# Mutational analysis of a minibinder for ribosomal protein bL25

The target is the bacterial large ribosomal subunit protein bL25.

Target sequence: METVGLTVSSRTTTGKGYARSLRREGRIPGILYGPNRESVLLSVYGRELQQTFQSGSGENVIFKLFIDGEENAPQMAMVKELQVTPVTQEYVHVDFYEISLDKPIEVDVPLVLTGKSIGGEQGGIVQLIRKEIEVSCLPMDIPETIQIDISDLDIGDSLHIADIAVGEKISVLADTNYTVVTVLAPIIVVEEEEEAEEVGEAGEEEKEEEAEGAAE

Starting binder: QEEEDLFDFFKRLPHKIKDYDELRLKFYEYLRKNGLKPNRRARRIFRRIRRMWLRIQRRRRRRRQ

The two are predicted to dock like this:
């Protein structure tokens, strides 16, 4: 896993108006924090940050931060929080967390389903209850995704967090054995109400004249 | 337990905090001083604190008008 260099600027000015001014210049406010340092307010070019995530590595990118152009002592960090506007998808704030390559870190890793569920091929609905799980591992051992094979799942089956296989270097962080994937019975769309018509429900045609699509 | 202690610590601070950067600074310094990691639980607590802080800021704007 390669690190990505990013030049950032420290700042002391804060406030809603200043933050808006930064964003108009293509920069966004940020912060660097961690266990072995005092927090530093940052200003980051949003385009540069966006390009690192568009390279396909997801949000678990290891950054080498060059603060105020200081190339001799870059700070290793990962993004822990990225705030984005819900409509325009513009970056609002970014929070960098100090990391050490030799110390474990807690991170969310996306789940990806693999295989074709037995239940899914029979019309069942495969539902991913959790899109990410929290793990502890060294920064260089962070997997891009965790793949879950659903081939053996039939309608009514589920996989729980304890059923998820991860590598030996990775520890899953979970307080409970929660459900991750389930296969639900198919949703039956009934416009004809064929079984109701066969049971001889009184008033079905009258009700169907008020409601479209019912047929015997 | 840690979630309740963290929230209780911050429930009195939002009325004194004027901007978002100050809120983040105080939260992350609390984590550092208490040896707490920024895990999913801590981030959830921060979002709850941020929501409370935003409500207070809206009230302040209405009163100043």
């Amino acid at each position: 896993m390669e690190t990505v260099g990013l030049t950032v600027s420290s700042r002391t000015t804060t406030g809603k108006g200043y933050a808006r001014s930064l964003r108009r210049e293509g920069r966004i406010p940020g912060i660097l924090y961690g266990p072995n340092r005092e927090s530093v307010l940052l200003s980051v070019y949003g385009r540069e940050l966006q390009q690192t995530f568009q390279s396909g590595s997801g949000e678990n990118v290891i950054f080498k931060l060059f603060i105020d152009g200081e190339e001799n002592a870059p700070q290793m960090a990962m993004v822990k929080e990225l705030q984005v506007t819900p409509v325009t998808q513009e970056y609002v704030h970014v929070d960098f967390y100090e990391i050490s390559l030799d110390k474990p870190i807690e991170v969310d890793v996306p789940l990806v389903l693999t295989g074709k569920s037995i239940g899914g091929e029979q019309g069942g609905i495969v539902q991913l209850i959790r899109k990410e799980i929290e793990v502890s591992c060294l920064p260089m051992d962070i997997p891009e995704t965790i793949q879950i094979d659903i081939s053996d799942l039939d309608i009514g089956d589920s996989l729980h967090i304890a059923d998820i296989a991860v590598g030996e270097k990775i520890s899953v962080l979970a307080d409970t054995n929660y459900t991750v994937v389930t296969v639900l019975a198919p949703i039956i769309v009934v416009e004809e109400e064929e079984e109701a018509e066969e049971v001889g429900e009184a008033g079905e045609e009258e009700k169907e004249e008020e409601a479209e699509g019912a047929a015997e | 337990q840690e979630e309740e202690d963290l929230f209780d610590f911050f429930k009195r601070l939002p009325h004194k905090i004027k901007d978002y950067d100050e809120l983040r600074l105080k939260f992350y310094e609390y984590l550092r001083k208490n040896g707490l990691k920024p895990n999913r639980r801590a981030r959830r607590i921060f979002r709850r604190i941020r929501r409370m802080w935003l409500r207070i800021q809206r009230r302040r704007r209405r009163r100043r008008q």

All structures and effects described here come from computational prediction rather than measurement.

## Binder helices 2 and 3

The first mutant is Y28T/R32L/R61K. Binder Tyr28 lies against target Ile31, Tyr33 and Asp95, hydrogen-bonding to the last; Arg32 touches target Pro35, and Arg61 sits near target Lys16. Predicted binding is essentially unchanged, and the starting binder remains the working design. Thr28 keeps only Tyr33, Leu32 spans target Tyr33, Gly34 and Pro35, and Lys61 has no stable partner. The leucine may compensate for the lost ring.

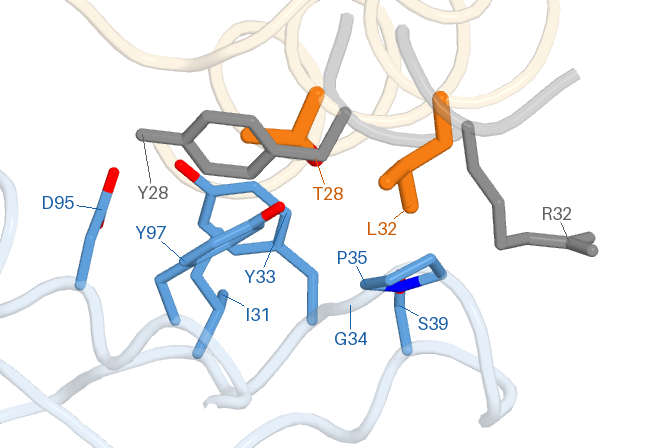
Y28T/R32L near target Ile31, Tyr33, Pro35 and Asp95, with old side chains gray, new ones orange and target residues blue. These views use one predicted model apiece and draw its polar contacts as dashes; a bond that most other predictions lack is treated as absent in the text.

In D19E/R24K/R47E, the original Asp19 contacts target Thr14 and Gly15, Arg24 meets target Ile31 and Asp95, and Arg47 pairs with target Glu81. The mutant is predicted to bind about equally well and is set aside. Lys24 forms salt bridges to both Asp95 and Glu81, possibly offsetting the contacts that fade at positions 19 and 47 and at binder Tyr20.

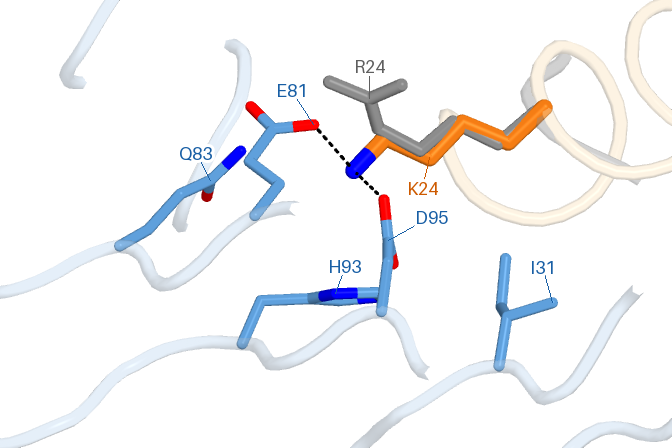
R24K near target Ile31, Glu81 and Asp95, with the old binder overlaid on the new pose.

R61L replaces the helix 3 arginine near target Lys16. It is predicted to improve binding and enters the working design. Leu61 makes no lasting target contact, while binder Arg24 gains a hydrogen bond to the backbone of target Val94. Relief of charge repulsion is a plausible cause, since leucine removes a positive charge that the earlier lysine retains.

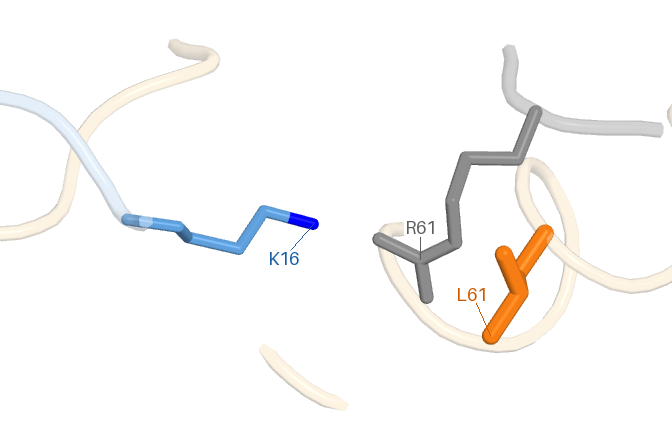
R61L beside target Lys16.

R24M/Y28H/F46A alters Arg24, which contacts target Ile31, His93, Val94 and Asp95, along with its neighbor Tyr28 and with Phe46, which grazes target Glu81 and Asp95. Predicted binding is sharply reduced, and the mutant is discarded. No reliable bound arrangement emerges. Losing two polar partners of Asp95 could be responsible, though the mutations cannot be separated.

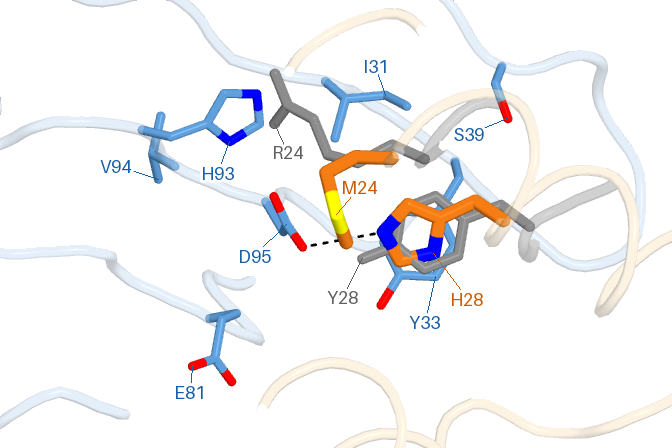
R24M/Y28H near target Ile31, Tyr33, His93 and Asp95.

D19N/Y28L/R50I changes the binder's hydrogen-bond partners for target Thr14 and Asp95, plus Arg50, which pairs with target Glu81 and touches Gln83. This mutant is predicted to bind far worse and is dropped. Its placement is too uncertain to assign contacts. Leucine and isoleucine cannot reproduce the polar bonds to the two target acids, which may explain the loss.

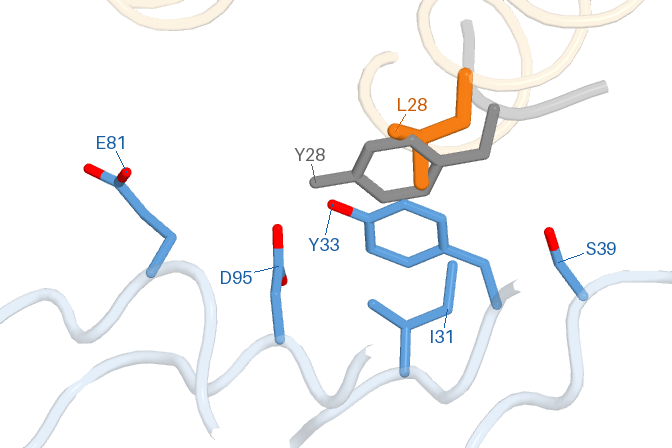
Y28L near target Ile31, Tyr33 and Asp95.

R32V/R47Q replaces the arginines that touch target Pro35 and form a salt bridge to target Glu81. The pair is expected to hurt binding and is not kept. The binder shifts, Val32 has no regular contact, and Gln47 hydrogen-bonds to Glu81. Earlier mutants tolerate replacing either arginine, so the cause may be valine's short reach or the combination.

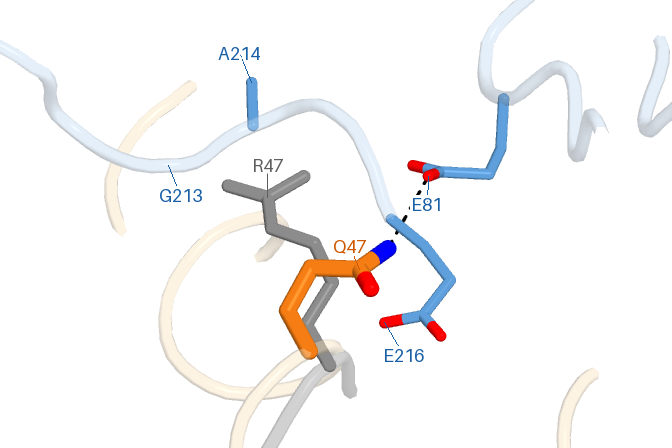
R47Q beside target Glu81.

In R24Y/Y28S/R41E, the original Arg24 and Tyr28 both engage target Ile31 and Asp95, while Arg41 only brushes target Asp175. The set is predicted to impair binding severely and is rejected. The binder cannot be placed with confidence. As with R24M/Y28H/F46A, disturbing both partners of Asp95 at once is a likely cause.

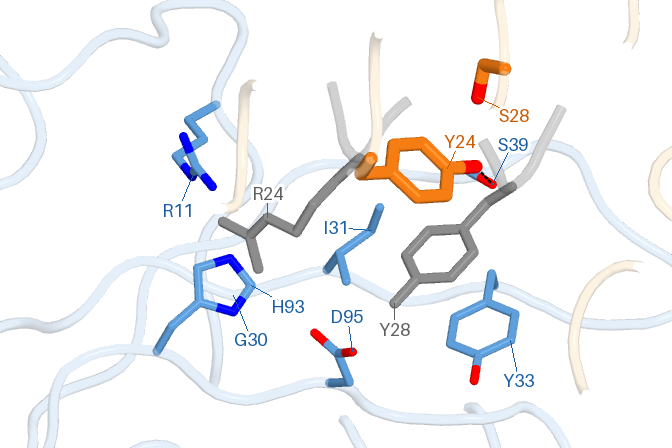
R24Y/Y28S near target Ile31, Tyr33, His93 and Asp95.

## The binder's loops and adjoining helices

D19Y replaces the loop aspartate that hydrogen-bonds to target Thr14 and rests against Gly15. Predicted binding holds level, so the working design keeps Asp19. Tyr19 retains only the Gly15 contact, and binder Glu29 gains a hydrogen bond to the backbone of target Ser39. The Thr14 bond appears dispensable or readily compensated.

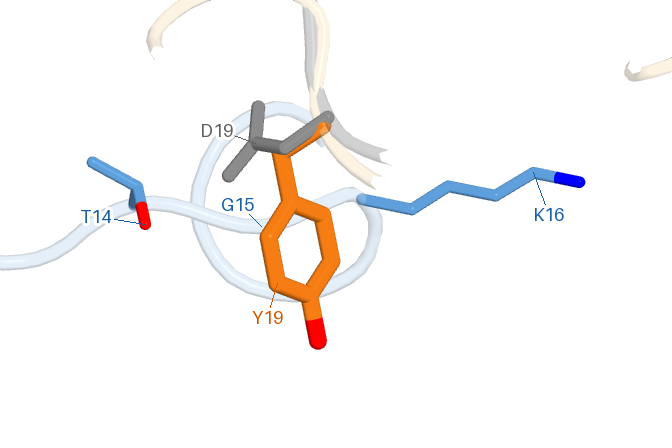
D19Y near target Thr14, Gly15 and Lys16.

R43M removes a helix 3 arginine that pairs with target Asp108 but also lies against target Lys80. It is expected neither to help nor to hurt and is not adopted. Met43 touches target Glu81, and the backbone of binder Pro38 hydrogen-bonds to Lys80. The lost attraction and lost repulsion may roughly cancel.

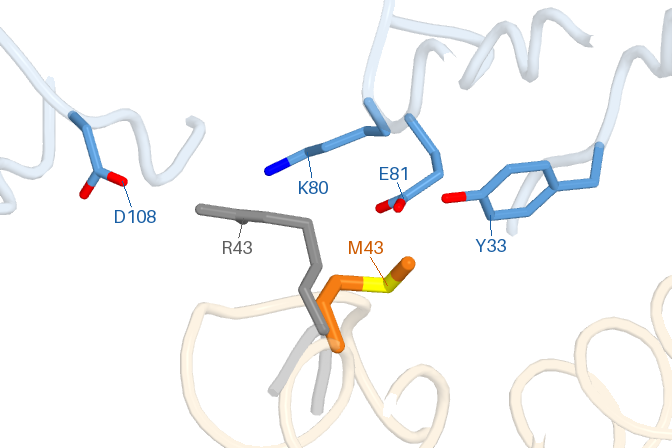
R43M near target Lys80, Glu81 and Asp108.

L25F/R50N changes Leu25, which sits against target Ile31 and Leu41, and Arg50, which contacts target Glu81 and Gln83. Predicted binding is reduced, and both mutations are dropped. Phe25 trades Leu41 for target Ser39, Asn50 loses touch with the target, and binder Arg24 loses its Ile31 and Val94 contacts. Either an oversized ring in this hydrophobic patch or the shorter, neutral residue at 50 could account for the result.

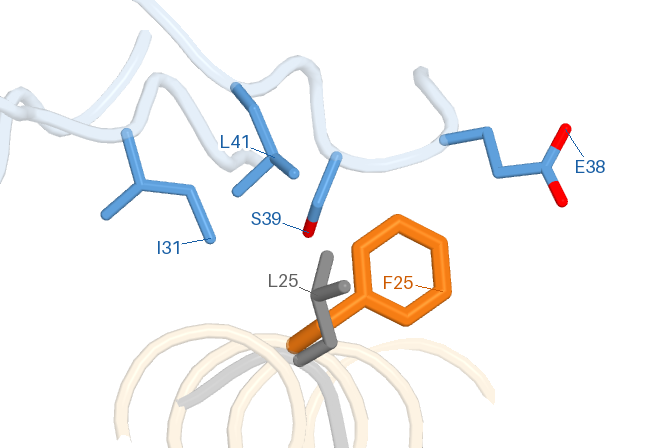
L25F near target Ile31, Ser39 and Leu41.

N39S shortens a loop residue that lies against target Glu106. With predicted binding about the same, Asn39 stays. Ser39 only skims target Glu106 and Glu134, suggesting that the asparagine's packing contributes little.

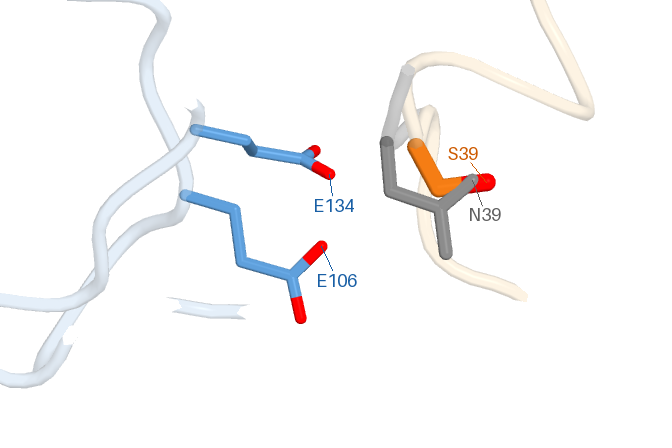
N39S near target Glu106 and Glu134.

K37M/R41K alters two residues in marginal contact with target Glu106 and Asp175, respectively. The mutant is predicted to bind much as before and is not retained. Met37 settles against target Ile105 and Glu106, and Lys41 forms a salt bridge to Asp175. The contacts do not explain why these additions bring no gain.

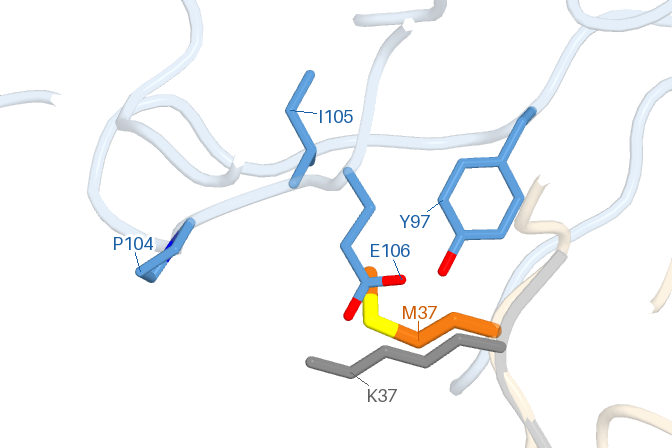
K37M near target Ile105 and Glu106.

In Y20E/K37P/I56V, the original Tyr20 hydrogen-bonds to target Gln83 and touches His93, Lys37 grazes target Glu106, and Ile56 has no consistent target partner. The combination is expected to help binding and becomes the working design. Glu20 scarcely reaches Gln83, which now hydrogen-bonds to binder Arg24; Pro37 rests against Glu106, and binder Arg43 gains a salt bridge to target Glu81. Proline may stiffen the loop, but no single mutation can be credited.

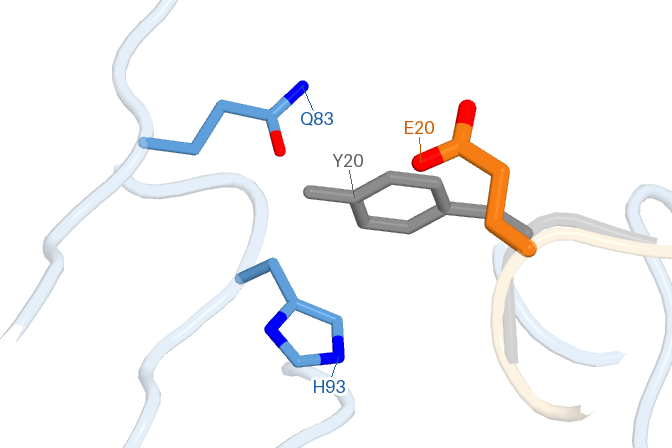
Y20E near target Gln83 and His93.

## The start of binder helix 3 and outlying positions

E2K/A42V changes residues in helices 1 and 3, neither in regular contact with the target. Predicted binding is improved, and both mutations are carried forward. The new side chains also lack target partners, but binder Pro38, Arg47 and Arg50 gain packing against target Lys80, Glu81 and Gln83, respectively, while Arg43 loses its Glu81 salt bridge. The effect is presumably indirect, and its source is unresolved.

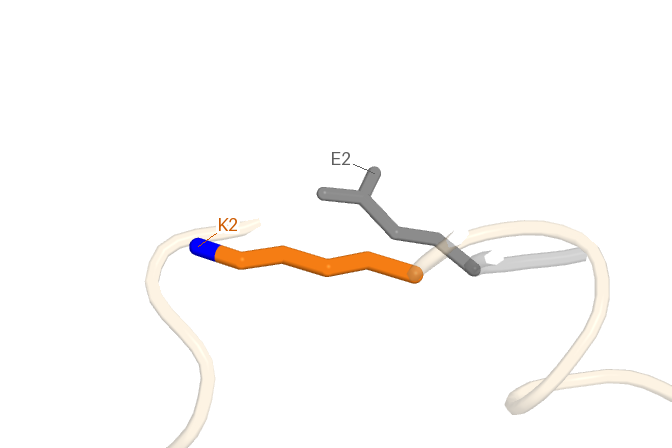
E2K, with no target residue near enough to be drawn.

D19L/R43F replaces Asp19, beside target Thr14 and Gly15, and Arg43, which touches target Lys80 and Glu81 and pairs with Asp108. It is predicted to impair binding and is discarded. The binder shifts, Leu19 makes only glancing contact, and Phe43 keeps the packing without the salt bridge. Because D19Y and R43M are each tolerated, the new shapes or the combined loss are likelier causes than either missing charge alone.

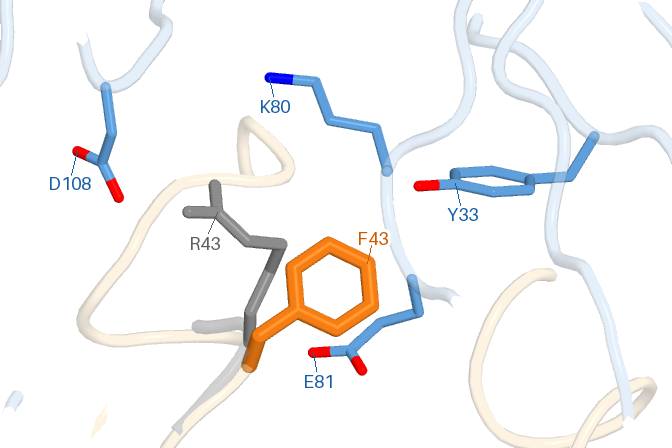
R43F near target Lys80, Glu81 and Asp108.

R41I replaces the arginine that lightly touches target Asp175. Predicted binding is effectively unchanged, and the working design stands. Ile41 has no persistent target contact, while binder Phe46 gains one with target Glu81. Position 41 seems to contribute little.

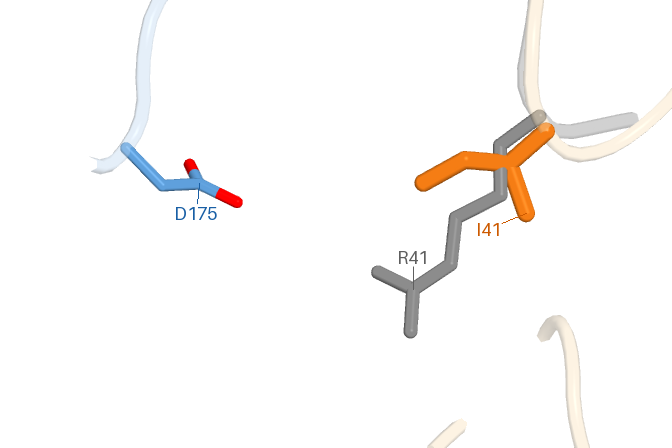
R41I beside target Asp175.

R40S removes an arginine that pairs with target Asp108, lies near target Arg130 and makes a backbone hydrogen bond to target Glu134. The mutant is predicted to bind comparably and is not kept. Ser40 preserves the backbone bond. As at position 43, giving up an attraction and a repulsion together may leave little net change.

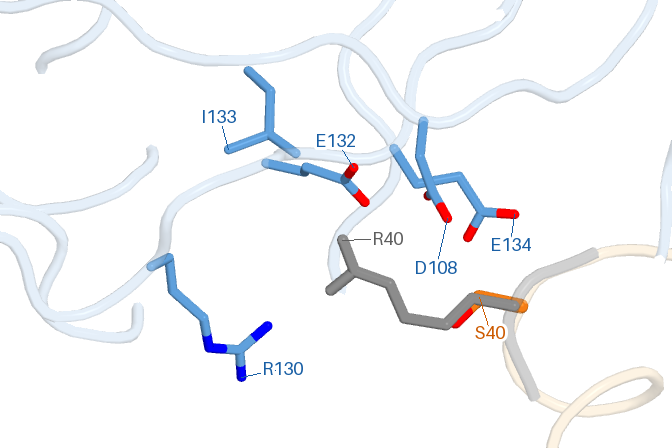
R40S near target Asp108, Arg130 and Glu134.

## The whole interface

The best design carries E2K/Y20E/K37P/A42V/I56V/R61L. It is predicted to bind far better than the starting binder, with a confidently modelled interface.

Final binder: QKEEDLFDFFKRLPHKIKDEDELRLKFYEYLRKNGLPPNRRVRRIFRRIRRMWLRVQRRRLRRRQ

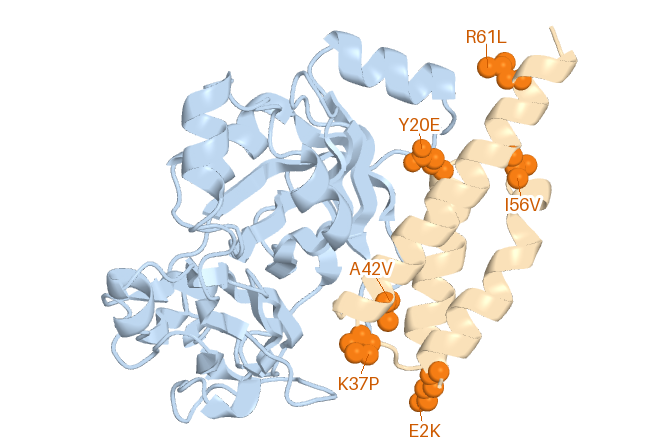
The final complex, with the target pale blue, the binder pale orange and side chains that differ from the start as orange spheres.

The predictions favor a binder whose helix 2 covers the target strands around Ile31, Tyr33 and Asp95. This suggests a positive residue at 24 for Asp95, tyrosine at 28 for both packing and hydrogen bonding, and leucine at 25 for target Ile31 and Leu41. Every large predicted loss includes a Tyr28 mutation together with loss of Arg24 or Arg50, so such combinations are best avoided, although Thr28 is tolerated in a mutant that also carries Leu32. Binder Asp21, paired with target Arg11, and Pro38, against target Tyr33 and Tyr97, remain in the interface but are untested.

Along helix 3, the predictions support keeping Arg47 and Arg50 near target Glu81 and Gln83, though the evidence comes only from combined mutations and one mutant tolerates Glu47. They favor uncharged leucine at 61, near target Lys16, the only gain traced to a single mutation. Binder positions 19, 39, 40, 41 and 43 each accept a substitution with little predicted effect, whereas mutants containing Phe25, Val32 or Phe43 are predicted to bind worse. Overall, the predictions favor preserving the central contacts over simply adding peripheral ones.